The target is the CopC domain-containing protein of Methylobacillus.

Target sequence: MMKNLIAILLLLYTLPGWGHSKLVKTEPADGAILATPPQEVRVHFAKLIEPELHPAEIWHDGSWHKAHSTVRNRTLIIQLPENVSLTKYQLRWSVMSKDGHHQQGSMQFSVQ

Starting nanobody sequence: QVQLQESGGGLVQAGGSLRLSCAASGTIDDIEYEGWYRQAPGKERELVASITADGGINYADSVKGRFTISRDNAKNTVYLQMNSLKPEDTAVYYCAVLPGPDSASLGGELYWGQGTQVTVSS

The predicted pose of the binder on its target:
Amino acid sequence: MMKNLIAILLLLYTLPGWGHSKLVKTEPADGAILATPPQEVRVHFAKLIEPELHPAEIWHDGSWHKAHSTVRNRTLIIQLPENVSLTKYQLRWSVMSKDGHHQQGSMQFSVQ
Amino acid sequence: QVQLQESGGGLVQAGGSLRLSCAASGTIDDIEYEGWYRQAPGKERELVASITADGGINYADSVKGRFTISRDNAKNTVYLQMNSLKPEDTAVYYCAVLPGPDSASLGGELYWGQGTQVTVSS
């Protein structure tokens, strides 16, 4: 029925991770396979980021753990702990763009 | 649910001062982040000043040295002291509040006030 199809389409347009994430790229790339773990992950955004609100977490030992992060203009920089050696790295964060948009993101990469 | 009451806007001559207040009420244990944003006609909304529960403070370059954000934890109220006001500070000023971890972890919802007009005449 047309009303049901329109509702489904509108719901799809409002799903998280669509449209206005403003995320440009990550370093390393999401899904990358690396030889060694990097010291940090860089998340690049299209808009300037509020420097005071940027929580970041890394998954290990069955739970999410706070990671140190900083913001430089449009870049969120997440420090990876040196004392945790993983084969799969999972990160999540939230940021506020300076126009007041609060948004979440995540990424993962592997180390062989 | 969080409710925000803004006050302190108005008309003032250039060089004058205003103090905005944002009182938060409702079911909140603490407040993780509070910010003042402003939007002038025909412009995008922009951050003016922010303060976190840990005392982190940030200002837009255009207001640094003239505006001061502060917080009264006992009253759940944040203030924006605006000194040396200029006509370009004319805008609707909005308070934004992010409640503490019980309401959200990384994906918490930001609450907005209805806005208060600040008009600076030359």

All structures and outcomes here are computed predictions, and none has been checked by experiment.

The first design applies p.Tyr33Lys + p.Thr52Asn + p.Gly107Tyr to the starting nanobody, which serves as the baseline, and predicted affinity falls sharply. In the baseline, Tyr33 of CDR1 hydrogen-bonds to target Glu50 and rests against target Leu53, Thr52 of CDR2 meets target Glu52, and Gly107 of CDR3 grazes target His102 and Gln104. Lysine could complement the glutamates but gives up a broad aromatic face. The variant cannot be placed reliably on the target, so its contacts are unknown.

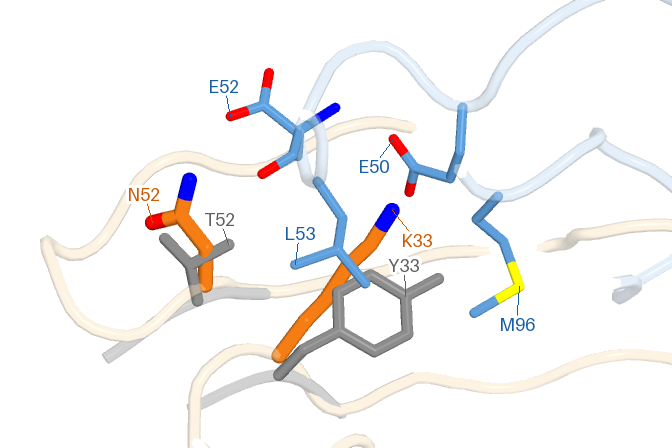
The edits p.Tyr33Lys + p.Thr52Asn are overlaid on the baseline pose, with old side chains gray, new ones orange, and target Glu50, Glu52, Leu53 and Met96 blue. Dashes in these pictures mark polar contacts in a single prediction; the text counts only contacts that most of the models share.

With p.Ile57Pro + p.Leu98Trp + p.Leu110Tyr, predicted affinity falls. Both leucines belong to CDR3, where Leu98 lies against target Leu53 and His102 and Leu110 against target Met96. Larger rings may crowd this patch, while proline may distort CDR2 where Ile57 skims target Glu52. No dependable binding geometry emerges to test either idea.

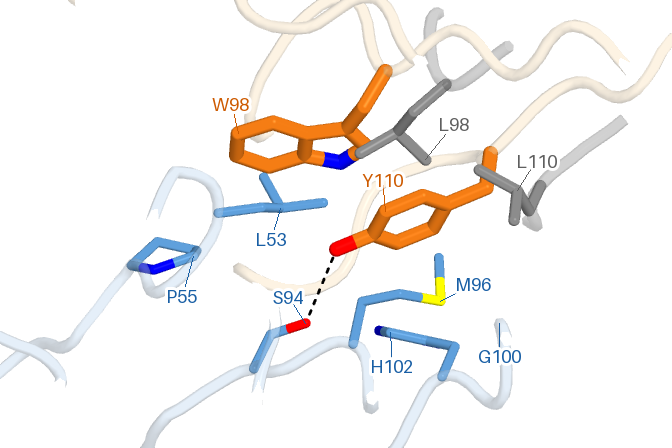
The edits p.Leu98Trp + p.Leu110Tyr appear with target Leu53, Met96 and His102.

The edits p.Tyr33Leu + p.Gly56Leu + p.Leu110Val bring a steep fall in predicted affinity. Leucine cannot supply the hydrogen bond from Tyr33 to target Glu50, and valine has less reach toward target Met96. Binder position 56, on the CDR2 rim near target Glu52, also loses the backbone freedom of glycine. These costs are inferred, since the new arrangement is uncertain.

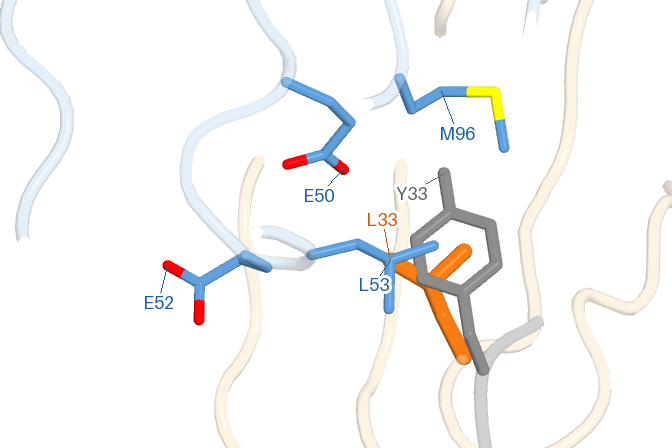
The edit p.Tyr33Leu is overlaid on the baseline pose near target Glu50, Leu53 and Met96.

For p.Tyr33Trp + p.Gly56Ala + p.Leu106Met, predicted affinity falls far below the baseline. Leu106 of CDR3 nestles against target Pro55, Glu57, Arg92 and Trp93, with a backbone hydrogen bond to target Ser94. Methionine is also nonpolar but more flexible, and tryptophan at binder position 33 keeps a ring but lacks the hydroxyl. Without a trustworthy complex, the loss cannot be traced to a contact.

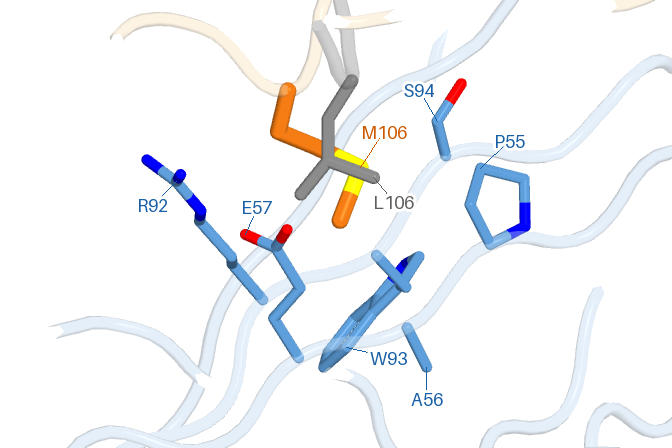
The edit p.Leu106Met is shown among target Pro55, Glu57, Arg92 and Trp93.

Next comes p.Thr52Ala + p.Leu106Asn + p.Gly107Ser, and predicted affinity falls heavily. Alanine offers target Glu52 less surface than threonine does, and asparagine puts a polar amide where leucine meets target Pro55 and Trp93. Lost nonpolar contact is a plausible cause, though the binder's placement is unresolved.

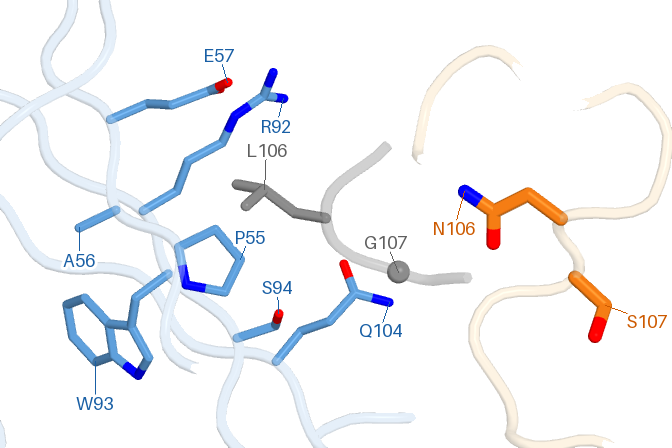
The edits p.Leu106Asn + p.Gly107Ser are overlaid on the baseline pose beside target Pro55, Trp93 and Gln104.

Under p.Ser50Phe + p.Leu98Phe + p.Gly107Ala, the fall in predicted affinity is large. Ser50 of CDR2 hydrogen-bonds to target Glu50, and phenylalanine would replace that small donor with a bulky group unable to satisfy a carboxylate. The ring at binder position 98 may also fit poorly against target Leu53 and His102. The modelled complex is too uncertain to confirm this.

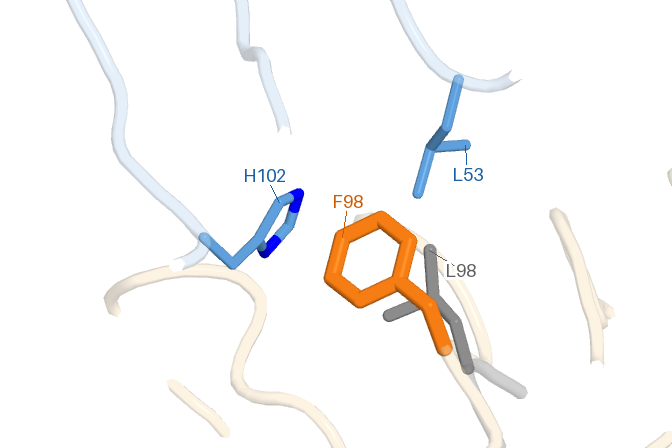
The edit p.Leu98Phe is overlaid on the baseline pose beside target Leu53 and His102.

The design with p.Ser50Gly + p.Gly56Lys + p.Leu110Tyr sees predicted affinity fall sharply. Glycine removes the hydroxyl that bonds to target Glu50, and tyrosine adds bulk beside target Met96. Lysine might pair with target Glu52, but no reliable structure shows it doing so. The starting nanobody remains the baseline.

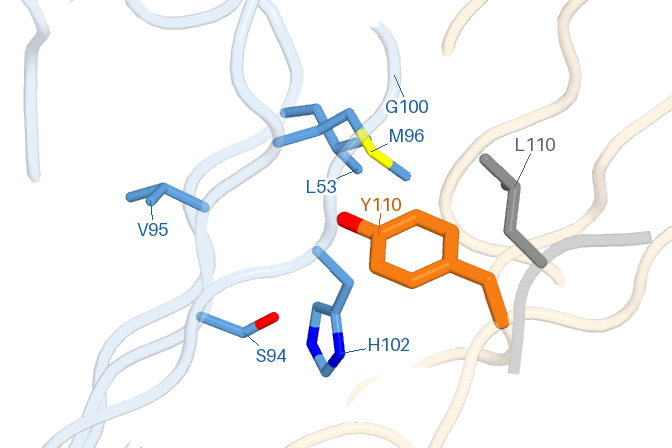
The edit p.Leu110Tyr appears with target Ser94, Met96 and His102.

With p.Thr52Ile + p.Pro101Ile + p.Leu106Phe, predicted affinity rises. Phe106 keeps leucine's contacts with target Pro55, Glu57, Arg92 and Trp93 and also lies against target Ser94, while its backbone hydrogen bond moves from that serine to target Gln104. A flat ring plausibly covers this patch better, since even arginine and glutamate offer nonpolar stems. Ile52 retains the contact with target Glu52, and binder position 101 has no lasting partner before or after.

Elsewhere, binder Tyr33 loses its hydrogen bond to target Glu50 but reaches target Met96. Target His102 gains contact with binder Leu110 and a backbone hydrogen bond with binder Gly107. No edit can be credited alone, and all three enter the new baseline.

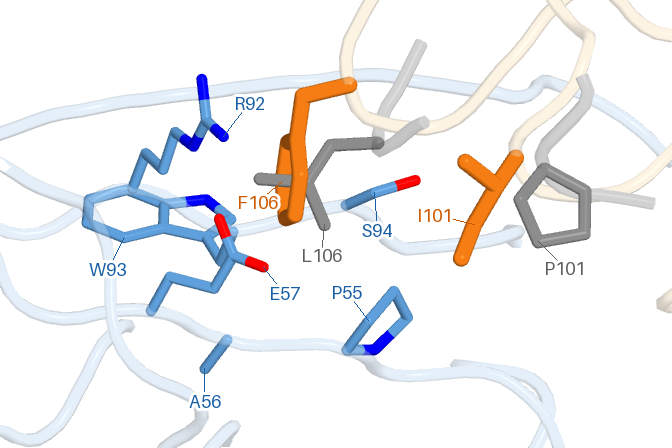
The edits p.Pro101Ile + p.Leu106Phe are shown with target Pro55, Arg92, Trp93 and Ser94.

On adding p.Pro99Val + p.Ser105Ala + p.Gly108Tyr, all in CDR3, predicted affinity rises greatly. Gly108 offers only a backbone hydrogen bond to target Gln104, whereas Tyr108 lays a side chain against target Ser94 and His102. Ala105 just reaches target Arg92, and binder position 99 still has no persistent contact, though removing proline may let the loop settle differently.

Binder Ala104 gains a backbone hydrogen bond to target Arg92, Ile52 extends to target Leu53, and framework Leu47 meets target Glu50. Binder Leu98 parts from target Leu53, and Gly107 loses its bond to target His102. The added aromatic surface and the adjusted loop may both contribute, and this design becomes the baseline.

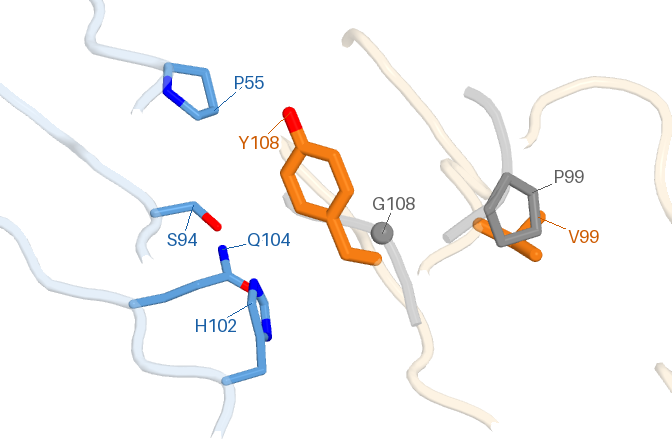
The edits p.Pro99Val + p.Gly108Tyr appear with target Ser94, His102 and Gln104.

For p.Gly56Arg + p.Phe106Trp + p.Leu110Tyr, predicted affinity falls steeply. Arg56 forms a salt bridge with target Glu52, and Trp106 covers the same residues as phenylalanine but loses the backbone bond to target Gln104. Tyr110 keeps target His102 and gives up target Met96. The recently gained contacts of binder Leu47, Ile52 and Ala104 also disappear, and a charge pair at the rim apparently cannot compensate.

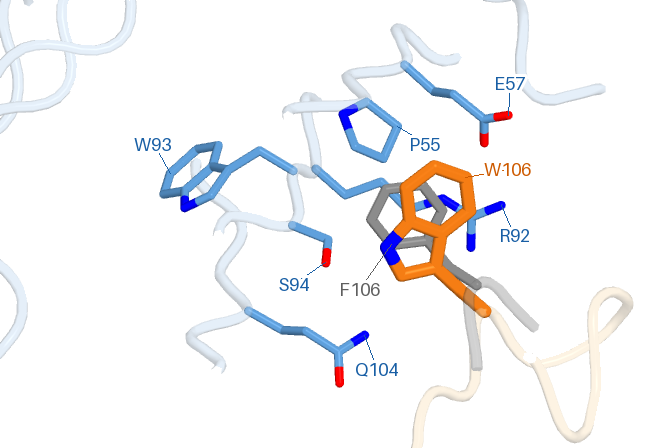
The edit p.Phe106Trp is shown among target Pro55, Arg92, Trp93 and Gln104.

The combination p.Asn58Leu + p.Phe106Gln + p.Tyr108Leu produces a large fall in predicted affinity. Of the patch that phenylalanine covers, Gln106 retains only target Arg92, and Leu108 holds target His102 without reaching Ser94. In CDR2, Leu58 keeps target Pro51 and exchanges target Glu52 for Glu50. Binder Tyr33 and Tyr37 gain hydrogen bonds to target Glu50, while Ala104 loses its bond to target Arg92. The reduced coverage by the two CDR3 side chains probably outweighs the polar gains.

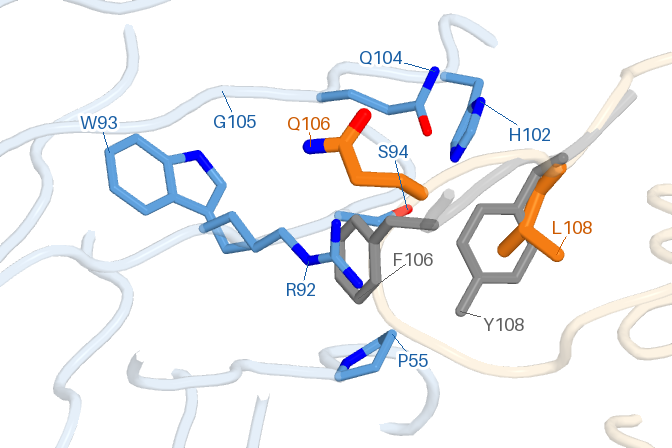
The edits p.Phe106Gln + p.Tyr108Leu appear with target Pro55, Arg92, Ser94 and His102.

With p.Gly56Asn + p.Phe106Tyr + p.Tyr108Asn, predicted affinity falls. Tyr106 adds only a hydroxyl, yet it shifts to target Arg92, Gln104 and Gly105, leaving binder Ala105 to cover target Pro55, Ala56 and Glu57. Asn108 trades the ring's contacts for a backbone bond to target Gln104, and Asn56 hydrogen-bonds to target Glu52. Binder Ala104 loses its bond to target Arg92, and Leu47 leaves target Glu50. The loop seems to adopt a less favorable seating.

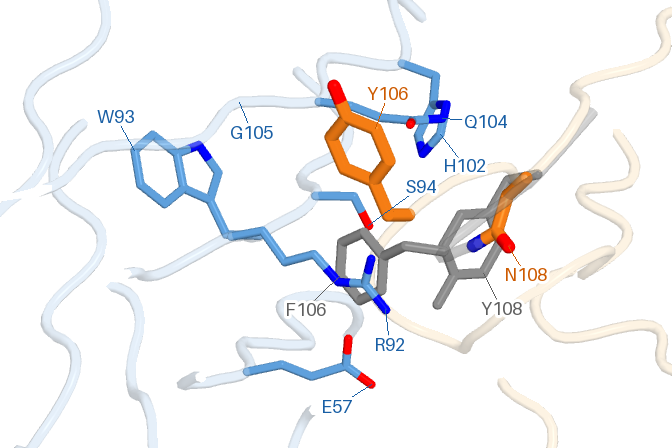
The edits p.Phe106Tyr + p.Tyr108Asn are shown with target Arg92, His102, Gln104 and Gly105.

After p.Ser50Arg + p.Tyr108Leu + p.Leu110Lys, predicted affinity falls a long way. Arginine complements target Glu50 in charge but may be too long for the space serine occupies. Lysine brings a charge to leucine's site against target Met96 and His102, and the ring over target Ser94 is removed. The variant has no credible docked arrangement, so these explanations are tentative.

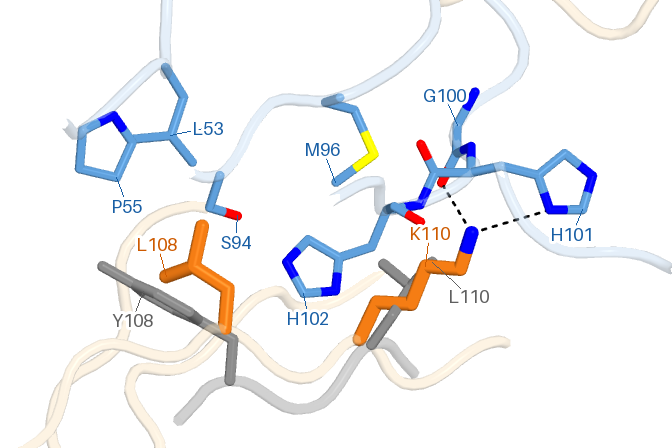
The edits p.Tyr108Leu + p.Leu110Lys appear with target Ser94, Met96 and His102.

The design carrying p.Tyr33Asn + p.Ile57Lys + p.Phe106Trp shows a sharp fall in predicted affinity. Asn33 hydrogen-bonds to target Glu50 and keeps target Leu53 but no longer reaches Met96, while Lys57, like isoleucine, only brushes target Glu52. Trp106 preserves phenylalanine's contacts, including the backbone bond. Target Glu50 gains a hydrogen bond from binder Tyr37 and loses that from Ser50, and binder Ala104 releases target Arg92. These changes do not readily explain so large a fall.

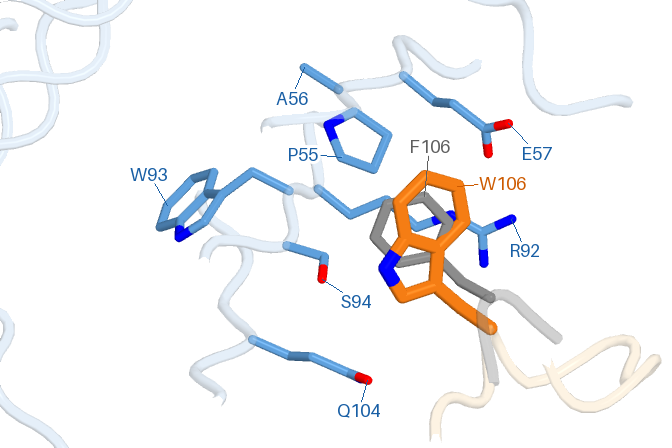
The edit p.Phe106Trp is drawn beside target Pro55, Glu57, Trp93 and Gln104.

Under p.Glu32Leu + p.Gly56Leu + p.Asn58Lys, predicted affinity falls heavily. Binder Glu32 and Gly56 make only glancing contact with target Leu53 and Glu52, respectively, while Asn58 sits against target Pro51 and Glu52. Leucine near leucine and lysine near glutamate look compatible, but no well-defined complex results, and the contacts leave the loss unexplained.

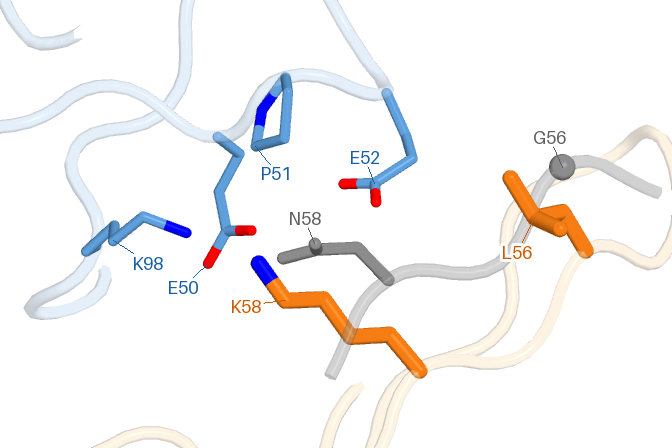
The edits p.Gly56Leu + p.Asn58Lys appear with target Glu50, Pro51 and Glu52.

For p.Tyr33Asn + p.Gly56Ala + p.Tyr108Met, predicted affinity falls. Asn33 again bonds to target Glu50, as does binder Tyr37, but gives up target Met96. Met108 keeps target His102 and loses Ser94, and the bond from binder Ala104 to target Arg92 is absent. Although Ala56 now rests on target Glu52 and Phe106 reaches target Ala56, these additions appear not to replace what the tyrosines provide.

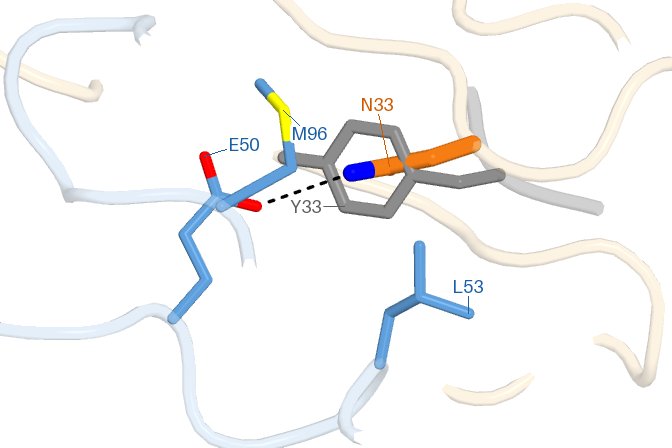
The edit p.Tyr33Asn is shown with target Glu50, Leu53 and Met96.

With p.Ser50Gly + p.Asn58Gly + p.Phe106Leu, predicted affinity falls steeply. The glycines strip CDR2 of side chains that meet target Glu50, Pro51 and Glu52, and may loosen the loop. Leucine, the original residue at binder position 106, offers less surface than phenylalanine. The new contacts cannot be assigned with confidence, and the baseline stands.

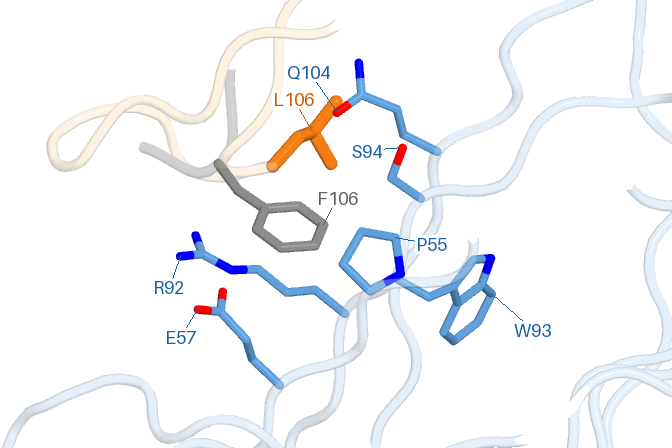
The edit p.Phe106Leu appears among target Pro55, Arg92, Trp93 and Ser94.

The best design overall carries p.Thr52Ile + p.Pro99Val + p.Pro101Ile + p.Ser105Ala + p.Leu106Phe + p.Gly108Tyr. Its predicted affinity is far above that of the start, and its interface is modelled with moderate confidence.

Final sequence: QVQLQESGGGLVQAGGSLRLSCAASGTIDDIEYEGWYRQAPGKERELVASIIADGGINYADSVKGRFTISRDNAKNTVYLQMNSLKPEDTAVYYCAVLVGIDSAAFGYELYWGQGTQVTVSS

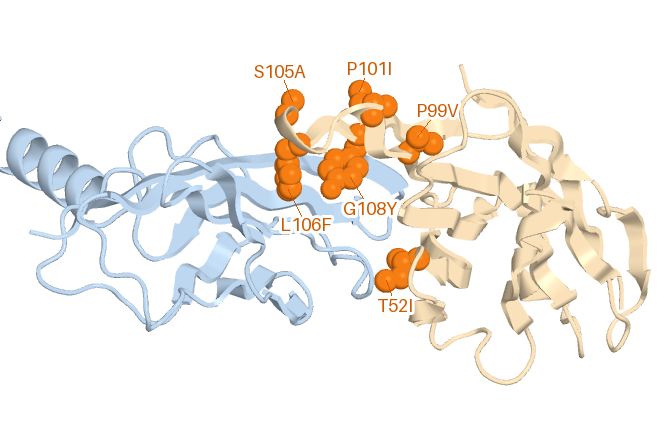
The whole final complex shows the target in pale blue and the binder in pale orange, with side chains that differ from the start as orange spheres.

Against this target, the predictions favor a CDR3 that spreads aromatic and aliphatic side chains over the strands. Binder Phe106 covers target Pro55, Glu57 and Arg92 through Ser94, Tyr108 covers target Ser94 and His102, and Leu98 and Leu110 flank that histidine, with Leu110 also reaching target Met96. The backbone bond from binder Ala104 to target Arg92 may mark a well-seated loop, since every later variant with a reliable structure loses it. Along the target's acidic loop, from Glu50 to Leu53, the favored binder residues are an aromatic Tyr33, a small hydrogen-bonding Ser50, a nonpolar Ile52 and a compact, polar Asn58. The unedited framework adds support, with Tyr37, Arg45, Leu47 and Trp112 holding target Lys98 through Gly100 and Glu44 pairing with target Lys47.

The predictions disfavor designs that replace binder Tyr33 or Ser50, give Gly56 a side chain, exchange Leu98 or Leu110, or depart from Phe106 and Tyr108, even for another ring at position 106. Designs that add positive charge near the target's glutamates also fare poorly. Because the edits always come in groups, these preferences describe combinations, and the favored ones extend close packing while keeping the existing nonpolar coverage largely intact.